Mutations at a nanobody interface with a Fusarium oxidoreductase

This site on a Fusarium oxidoreductase poses a mixed chemical problem. A binder must cover a largely hydrophobic N-terminal segment and the neighbouring helix and strand, while accommodating exposed backbone groups and a loop that bears both positive and negative charge. Every structure and binding outcome described here is computed, and none is measured.

Target sequence: MSIFNGVALITGAASGIGRETAISFAREGCLRLILVDRDADKLKDTEKTINEMSKNREIQVIAIPTDISKEKDIENLYSTAVEKFGRIDYVVNGAG

Starting nanobody: QVKLEESGGGLVQAGRSLRLSCAASEHLSNFLSMGWFRQAPGKERESVAVIEVGNGRTSYADSVKGRFTISRDNAKKTLYLQMNSLKPEDTAVYYCAAAWLDGGPKVSWGQGTQVTVSS

The predicted pose of the binder on its target:
Amino acid sequence: MSIFNGVALITGAASGIGRETAISFAREGCLRLILVDRDADKLKDTEKTINEMSKNREIQVIAIPTDISKEKDIENLYSTAVEKFGRIDYVVNGAG
Amino acid sequence: QVKLEESGGGLVQAGRSLRLSCAASEHLSNFLSMGWFRQAPGKERESVAVIEVGNGRTSYADSVKGRFTISRDNAKKTLYLQMNSLKPEDTAVYYCAAAWLDGGPKVSWGQGTQVTVSS
């Protein structure tokens, strides 16, 4: 059991501080991450990086392309998160 | 910087109780999670109990479930570990830890408090 025993949701996770935050959560032992950004391709790159750097095959990372200005995207984000993990514990805004 | 100070450790007979305290330099609401960890001689540090600050969810190591209770007092900026029915196997240095954000996730550790349980 890690001190990060919950589910982290990181916005802005495609690049910059958000991407580095997501990688840092994985490095610190958080096993369940939700990566959020508008840029689906860069978000997939972040997901791939975390999976490749992880020695723990039990890590679960999901990338959810989301435009936070659109209510439907926000609804899809939350429904997907609940379906996959059933909870969200750490919400980190990495978007500028 | 986040500072954590443990207290309440000592020598105690098996079957007895102790309460550990961890005083934080900041409001507990500033943390993502807090927890108690322990390290016995010759063993790796292990998690004992963790609390998620935002929702109050707690998790315990199997070896302590039903005997140990993690709790907090936000007004006193203090995390607690109530340890009941102590066993010699609980002998360890106990550490308080807090997780917080500064650009990314950070973990602060206290210096530890010794708990020794005699048979």

Numbering is sequential along each chain and follows no antibody scheme. The nanobody meets the target through its three binding loops (CDR1, CDR2 and CDR3) and part of its framework. Each variant is made from the best design so far and compared with it, and its mutations are dropped unless stated otherwise.

(1) The first variant combines p.Asn55Ile and p.Ser59Asn in CDR2 with p.Leu101Phe in CDR3. Asn55 and Ser59 hydrogen-bond to target Asp89 and Asn5, respectively, and Leu101 lies against target Phe25 and Val92. Together the mutations make the predicted interaction weaker. Phe101 additionally reaches target Thr21, but both hydrogen bonds disappear, as does one from binder Gly103 to Thr21. The polar losses may outweigh the added packing.

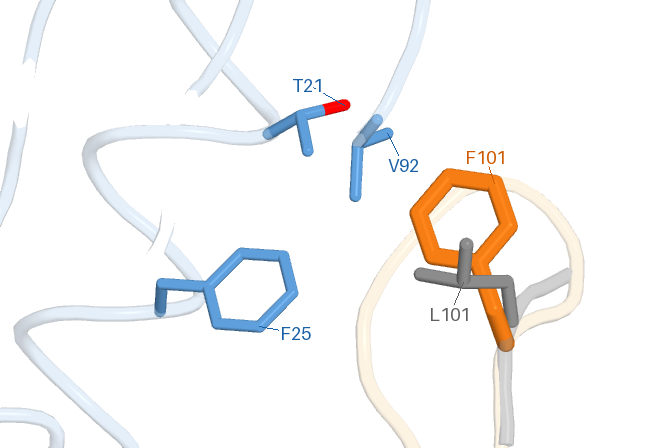
Binder p.Leu101Phe beside target Thr21, Phe25 and Val92, with the old side chain gray, the new one orange and target residues blue. Throughout, dashed lines are the polar contacts of just the one model drawn; only those that persist from model to model count as bonds in the text.

(2) The mutation p.Ala99Glu replaces a CDR3 methyl group that rests on target Ile3 and Phe4. It likely makes the nanobody a much looser binder. No reliable pose emerges, plausibly because a larger, charged side chain fits poorly against two hydrophobic residues.

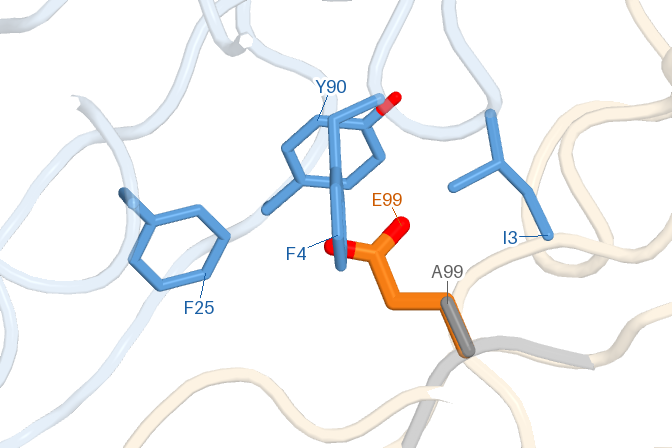
Binder p.Ala99Glu, laid onto the earlier pose, near target Ile3, Phe4, Phe25 and Tyr90.

(3) This variant carries p.Val50Trp, p.Arg57Lys and p.Ala98Leu. Val50 contacts target Met1 and Ile3, Arg57 lies along target Arg87 and forms a salt bridge with Asp89, and Ala98 grazes Ile3. With these swapped in, the nanobody ends up a far weaker predicted binder. Its placement is uncertain. Two enlarged side chains may crowd Ile3, although no mutation is isolated.

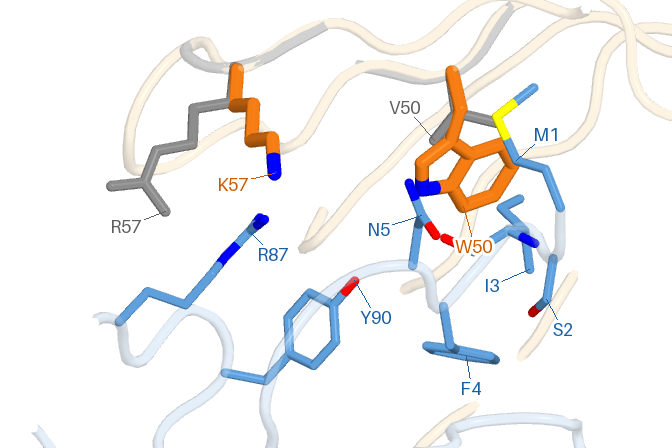
Binder p.Val50Trp and p.Arg57Lys, laid onto the earlier pose, near target Met1, Ile3 and Arg87.

(4) The mutation p.Asn55Arg replaces the CDR2 residue that hydrogen-bonds to target Asp89. Predicted affinity is improved, and Arg55 is carried forward. The arginine makes no stable target contact. Instead, binder Glu52 trades its contacts with target Tyr90 for a salt bridge to Arg87, binder Pro105 reaches target Glu28, and binder Leu32 leaves target Phe25. The benefit appears indirect, and these contacts do not clearly explain it.

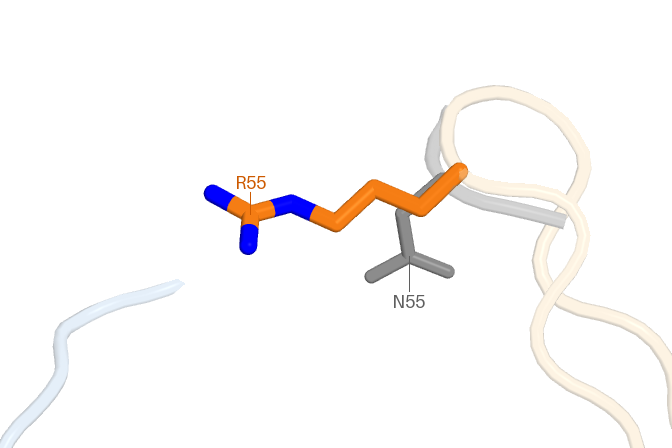
Binder p.Asn55Arg, with the old binder laid onto the new pose and no target residue close enough to draw.

(5) Next come p.Ser29Phe, p.Ala99Gly and p.Leu101Phe. Ser29 in CDR1 has no lasting target contact, Ala99 sits on target Ile3 and Phe4, and Leu101 now touches target Phe25, Tyr90 and Val92. The combination makes the modelled interaction stronger, and all three mutations are carried forward.

Phe29 has no lasting contact either, Gly99 only brushes Ile3 and Phe4, and Phe101 covers target Thr21, Phe25 and Val92. Binder Leu32 gains target Phe4 and Phe25, while binder Glu52 exchanges its salt bridge for a hydrogen bond to the target Gly6 backbone. A smaller residue 99 may let its neighbours settle closer, but this variant cannot apportion credit.

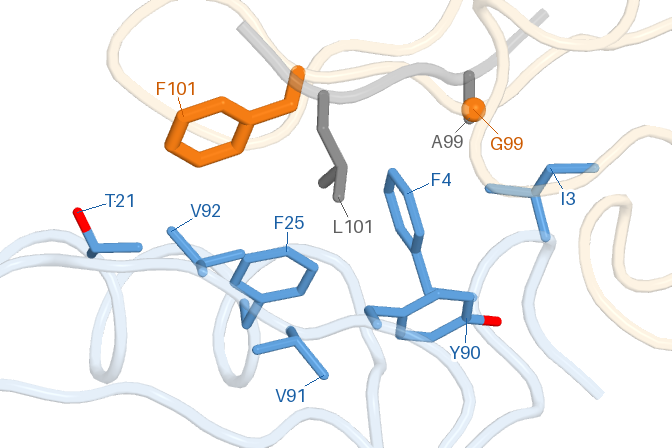
Binder p.Leu101Phe and p.Ala99Gly near target Ile3, Phe4, Thr21, Phe25 and Val92.

(6) This variant joins p.Arg57Asp, p.Phe101Ile and p.Val107Trp. Arg57 lies against target Arg87 despite their like charges, Phe101 covers target Thr21, Phe25 and Val92, and Val107 contacts target Ile3 and Phe4. The result is likely a much looser binder, with no dependable pose. Tryptophan may be too large for the space valine fills, though the other mutations could contribute.

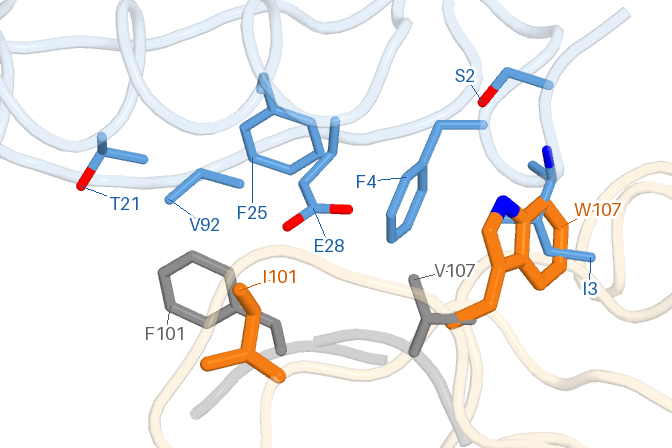
Binder p.Phe101Ile and p.Val107Trp, laid onto the earlier pose, near target Ile3, Phe4, Phe25 and Val92.

(7) The mutations p.Arg57Tyr, p.Ser59Ala and p.Phe101Pro alter the residue beside target Arg87, the hydrogen-bond partner of target Asn5 and the ring on target Phe25. With them, the nanobody is expected to bind far more weakly. No pose is well supported. Alanine cannot keep the side-chain hydrogen bond and proline may distort CDR3, but their effects are not separable.

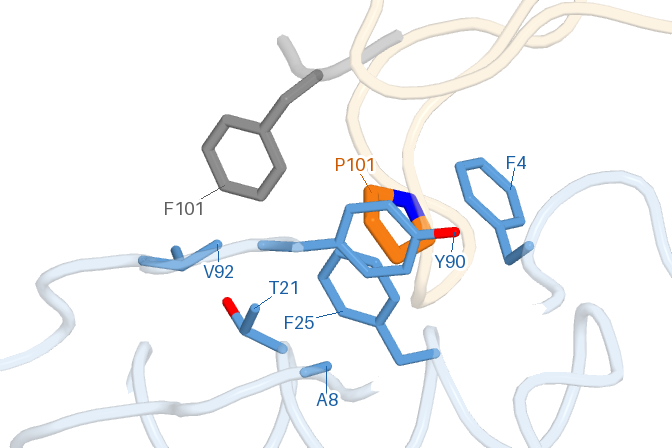
Binder p.Phe101Pro, laid onto the earlier pose, near target Thr21, Phe25, Tyr90 and Val92.

(8) Here p.Leu32Thr accompanies p.Gly99Pro and p.Phe101Val. Leu32 nestles among target Phe4, Phe25 and Tyr90, Gly99 skims Ile3 and Phe4, and Phe101 spans Thr21, Phe25 and Val92. Computed affinity is severely compromised. The pose shifts: Thr32 disengages, Pro99 presses on Ile3 and Phe4, and Val101 meets Phe25 and Tyr90. Binder Phe37 and Val50 lose Ile3, and binder Ser47 loses its hydrogen bond to target Met1. New CDR2 contacts with target Asn5 and Arg87 apparently cannot replace this hold on the N-terminus.

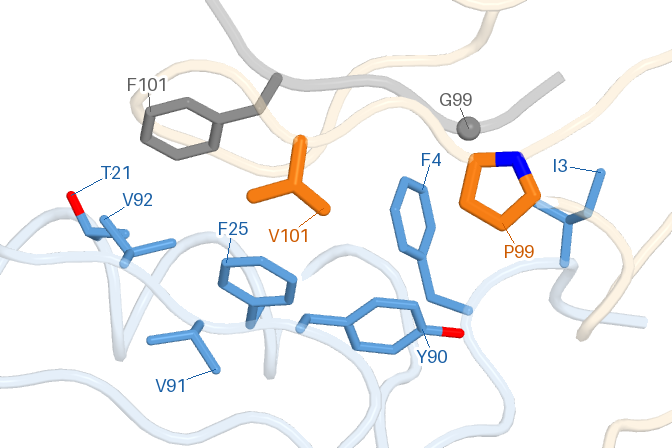
Binder p.Phe101Val and p.Gly99Pro near target Ile3, Phe4, Phe25 and Tyr90.

(9) This variant comprises p.Leu32Tyr, p.Ala98Ser and p.Gly99Arg. Leu32 contacts target Phe4, Phe25 and Tyr90, while Ala98 and Gly99 lightly touch target Ile3. The mutations make the predicted interaction far weaker. The complex has no trustworthy arrangement, possibly because tyrosine and arginine bring bulk and polarity into a close hydrophobic fit.

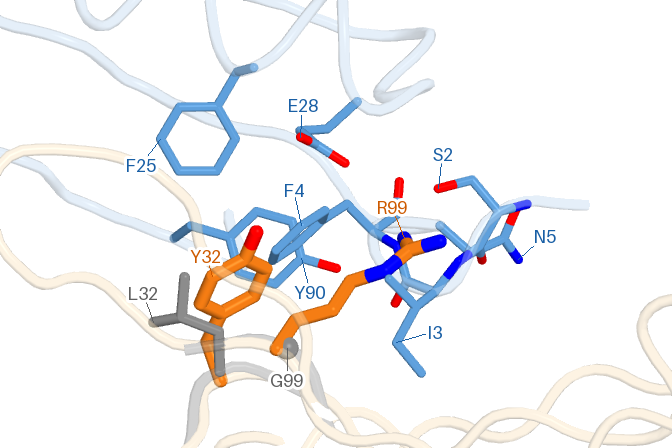
Binder p.Leu32Tyr and p.Gly99Arg, laid onto the earlier pose, near target Ile3, Phe4, Phe25 and Tyr90.

(10) The mutation p.Gly99Ala restores the starting residue where glycine just reaches target Ile3 and Phe4. It likely makes the nanobody a much looser binder. Ala99 packs against both residues again, with no other contact changes to explain the drop. Glycine therefore matters in this background, perhaps by allowing a closer approach or a backbone conformation that alanine disfavors.

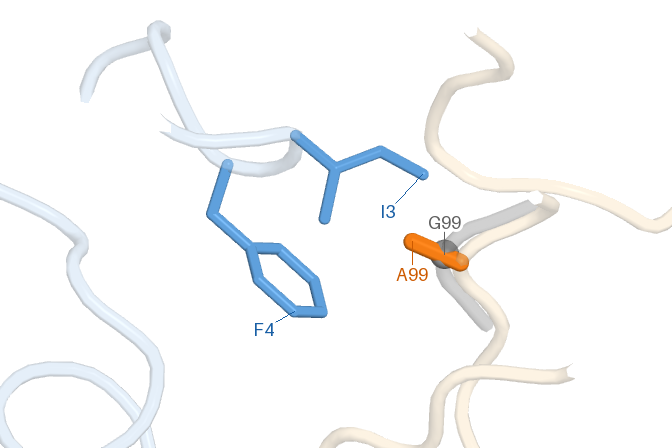
Binder p.Gly99Ala beside target Ile3 and Phe4.

(11) The mutation p.Trp100Arg replaces a CDR3 ring with only marginal contact to target Phe4. With arginine swapped in, the nanobody ends up a far weaker predicted binder and has no reliable pose. So slight a contact does not explain the loss; tryptophan may support the loop's shape.

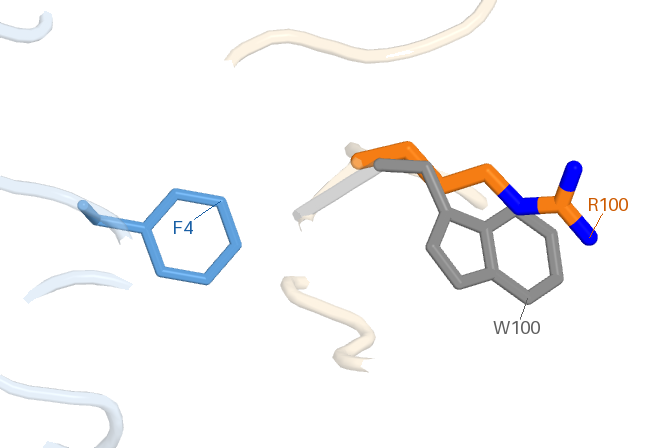
Binder p.Trp100Arg, laid onto the earlier pose, beside target Phe4.

(12) This variant combines p.Glu52Ser, p.Arg57Lys and p.Phe101Lys. Glu52, close to the like-charged target Asp89, hydrogen-bonds to target Tyr90 and the Gly6 backbone. Arg57 adjoins target Arg87, and Phe101 covers Thr21, Phe25 and Val92. Predicted affinity is severely compromised, and the pose is unresolved. Serine may be too short for those bonds, and lysine at 101 puts charge on a hydrophobic patch; either could be responsible.

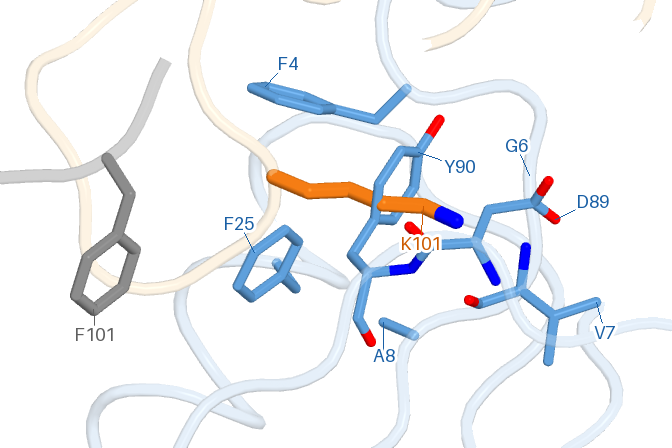
Binder p.Phe101Lys, laid onto the earlier pose, near target Phe4, Phe25, Asp89 and Tyr90.

(13) The mutation p.Lys106Leu changes a CDR3 residue that grazes target Phe4. It makes the modelled interaction far weaker. No convincing pose remains, and the contacts offer no explanation. An effect on CDR3 conformation is possible.

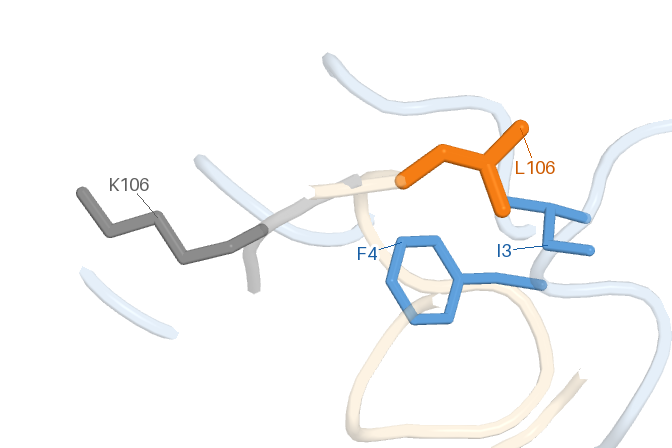
Binder p.Lys106Leu, laid onto the earlier pose, near target Ile3 and Phe4.

(14) The mutation p.Ser59Asn, now alone, replaces a serine that touches target Met1 and hydrogen-bonds to Asn5. It likely makes the nanobody a looser binder. Asn59 keeps Met1 but loses the hydrogen bond, even as binder Arg57 regains a salt bridge with target Asp89. The short hydroxyl probably suits the spacing better than an amide.

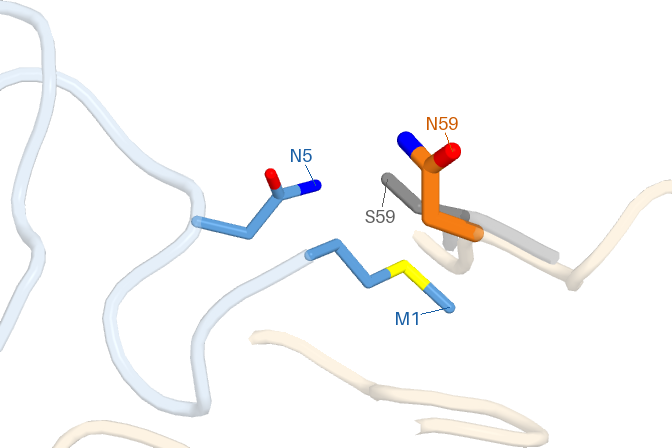
Binder p.Ser59Asn beside target Met1 and Asn5.

(15) The mutation p.Gly35Arg adds a side chain at the end of CDR1, where glycine lightly touches target Ile3. The nanobody ends up a far weaker binder in the prediction, with no settled pose. Arginine probably intrudes on the space that Ile3 occupies.

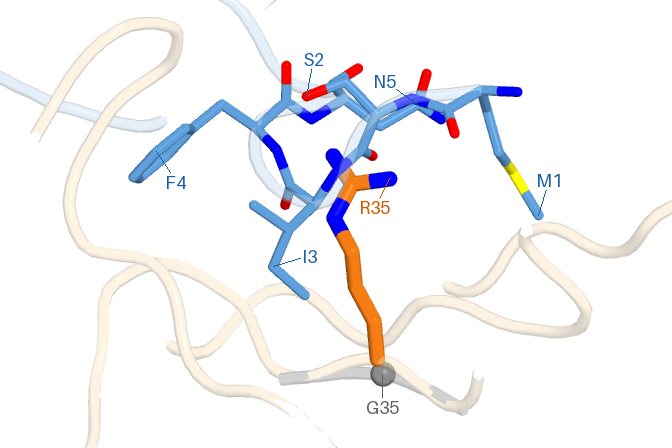
Binder p.Gly35Arg, laid onto the earlier pose, near target Met1 through Asn5.

(16) The mutation p.Ser59Leu again replaces the serine that contacts target Met1 and Asn5. Computed affinity is severely compromised. Leu59 rests on Asn5 without a hydrogen bond, and binder Val50 loses target Ile3. Binder Glu52 trades its two hydrogen bonds for a salt bridge to target Arg87, while binder Arg55 and Arg57 approach target Arg87 and Arg32, respectively. A bulky nonpolar group here seems to displace CDR2.

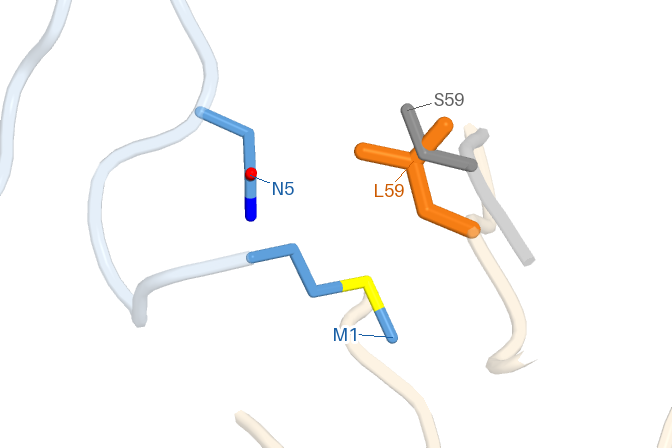
Binder p.Ser59Leu beside target Met1 and Asn5.

(17) This variant carries p.Ser33Gly, p.Met34Val and p.Gly99Ala. Ser33 in CDR1 packs against target Ile3 and hydrogen-bonds to its backbone, whereas Met34 and Gly99 only brush that residue. The mutations make the predicted interaction far weaker, and no pose is dependable. Ala99 alone caused a large drop in variant 10, so the others cannot be judged here.

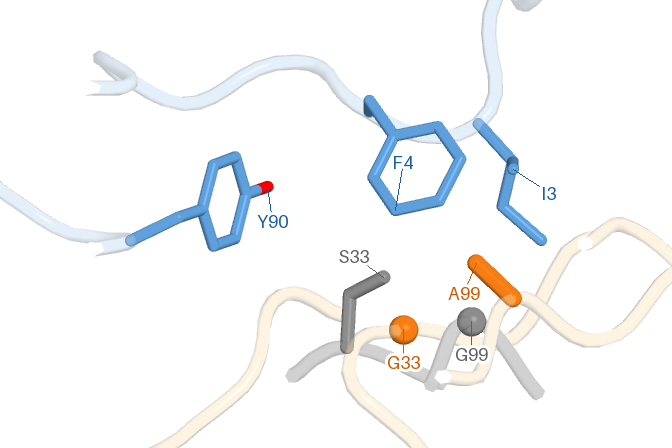
Binder p.Ser33Gly and p.Gly99Ala near target Ile3, Phe4 and Tyr90.

(18) The mutation p.Ser33Gly, by itself, removes the hydroxyl bonded to the target Ile3 backbone. It likely makes the nanobody a much looser binder. Gly33 scarcely reaches Ile3, binder Leu32 loses target Phe25, and binder Glu52 again exchanges its hydrogen bonds for the salt bridge to target Arg87. The serine appears to keep the surrounding contacts aligned.

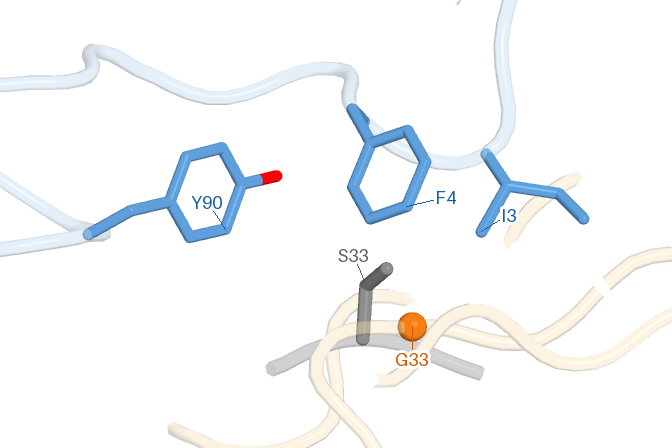
Binder p.Ser33Gly near target Ile3, Phe4 and Tyr90.

(19) The mutation p.Arg57Gly removes the CDR2 side chain lying against target Arg87. With glycine swapped in, the nanobody is predicted to bind about as well as the best design so far, which is retained. Gly57 makes no stable contact, so lost packing and relieved charge repulsion may roughly cancel.

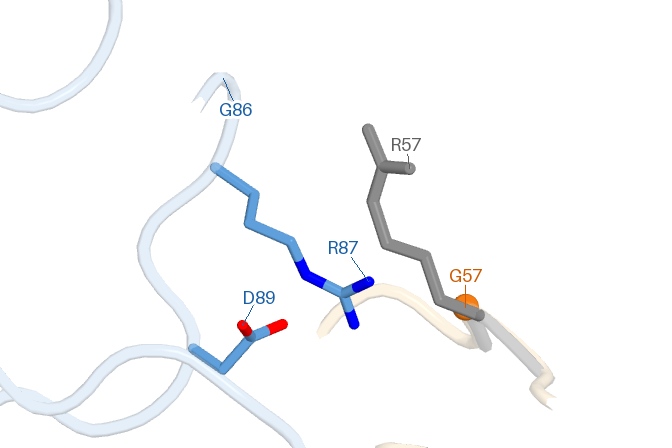
Binder p.Arg57Gly near target Gly86, Arg87 and Asp89.

The best design overall is variant 5, carrying p.Ser29Phe, p.Asn55Arg, p.Ala99Gly and p.Leu101Phe. Its modelled interface is confident, and its predicted binding is far better than that of the starting nanobody.

Final sequence: QVKLEESGGGLVQAGRSLRLSCAASEHLFNFLSMGWFRQAPGKERESVAVIEVGRGRTSYADSVKGRFTISRDNAKKTLYLQMNSLKPEDTAVYYCAAGWFDGGPKVSWGQGTQVTVSS

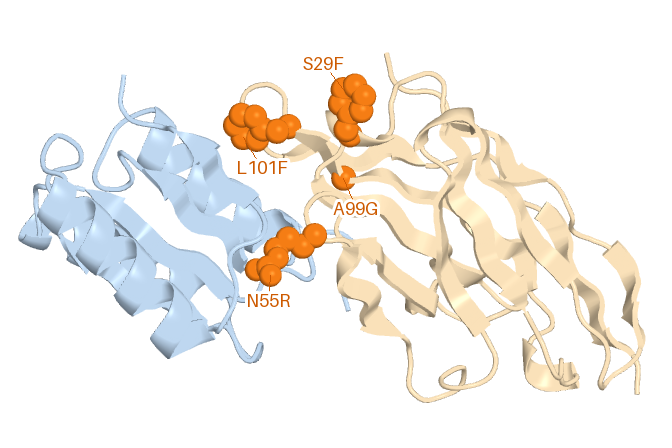
The final complex, with the target pale blue, the binder pale orange and side chains that differ from the start shown as orange spheres.

The predictions favor a close hydrophobic fit around target Met1, Ile3 and Phe4, supplied by binder Phe37, Val50 and Val107, with glycine at binder positions 35 and 99 leaving room. Binder Leu32, Phe101 and Pro105 extend this cover over target Phe25 and its neighbours, although the contribution of Phe101 is never isolated. Small hydroxyl side chains are favored at binder positions 33 and 59, bonding to the target Ile3 backbone and Asn5. Binder Ser47 and Glu52 add hydrogen bonds to target Met1, Gly6 and Tyr90.

At the charged edge, binder Arg55 is favored without a stable contact, Arg57 appears dispensable, and a new salt bridge is no assurance of better predicted binding. The predictions disfavor added bulk or charge beside target Ile3 and Phe4, loss of the serine hydrogen bonds at 33 and 59, and the tested replacements of binder Trp100 and Lys106, which seem to matter despite their slight contact with the target.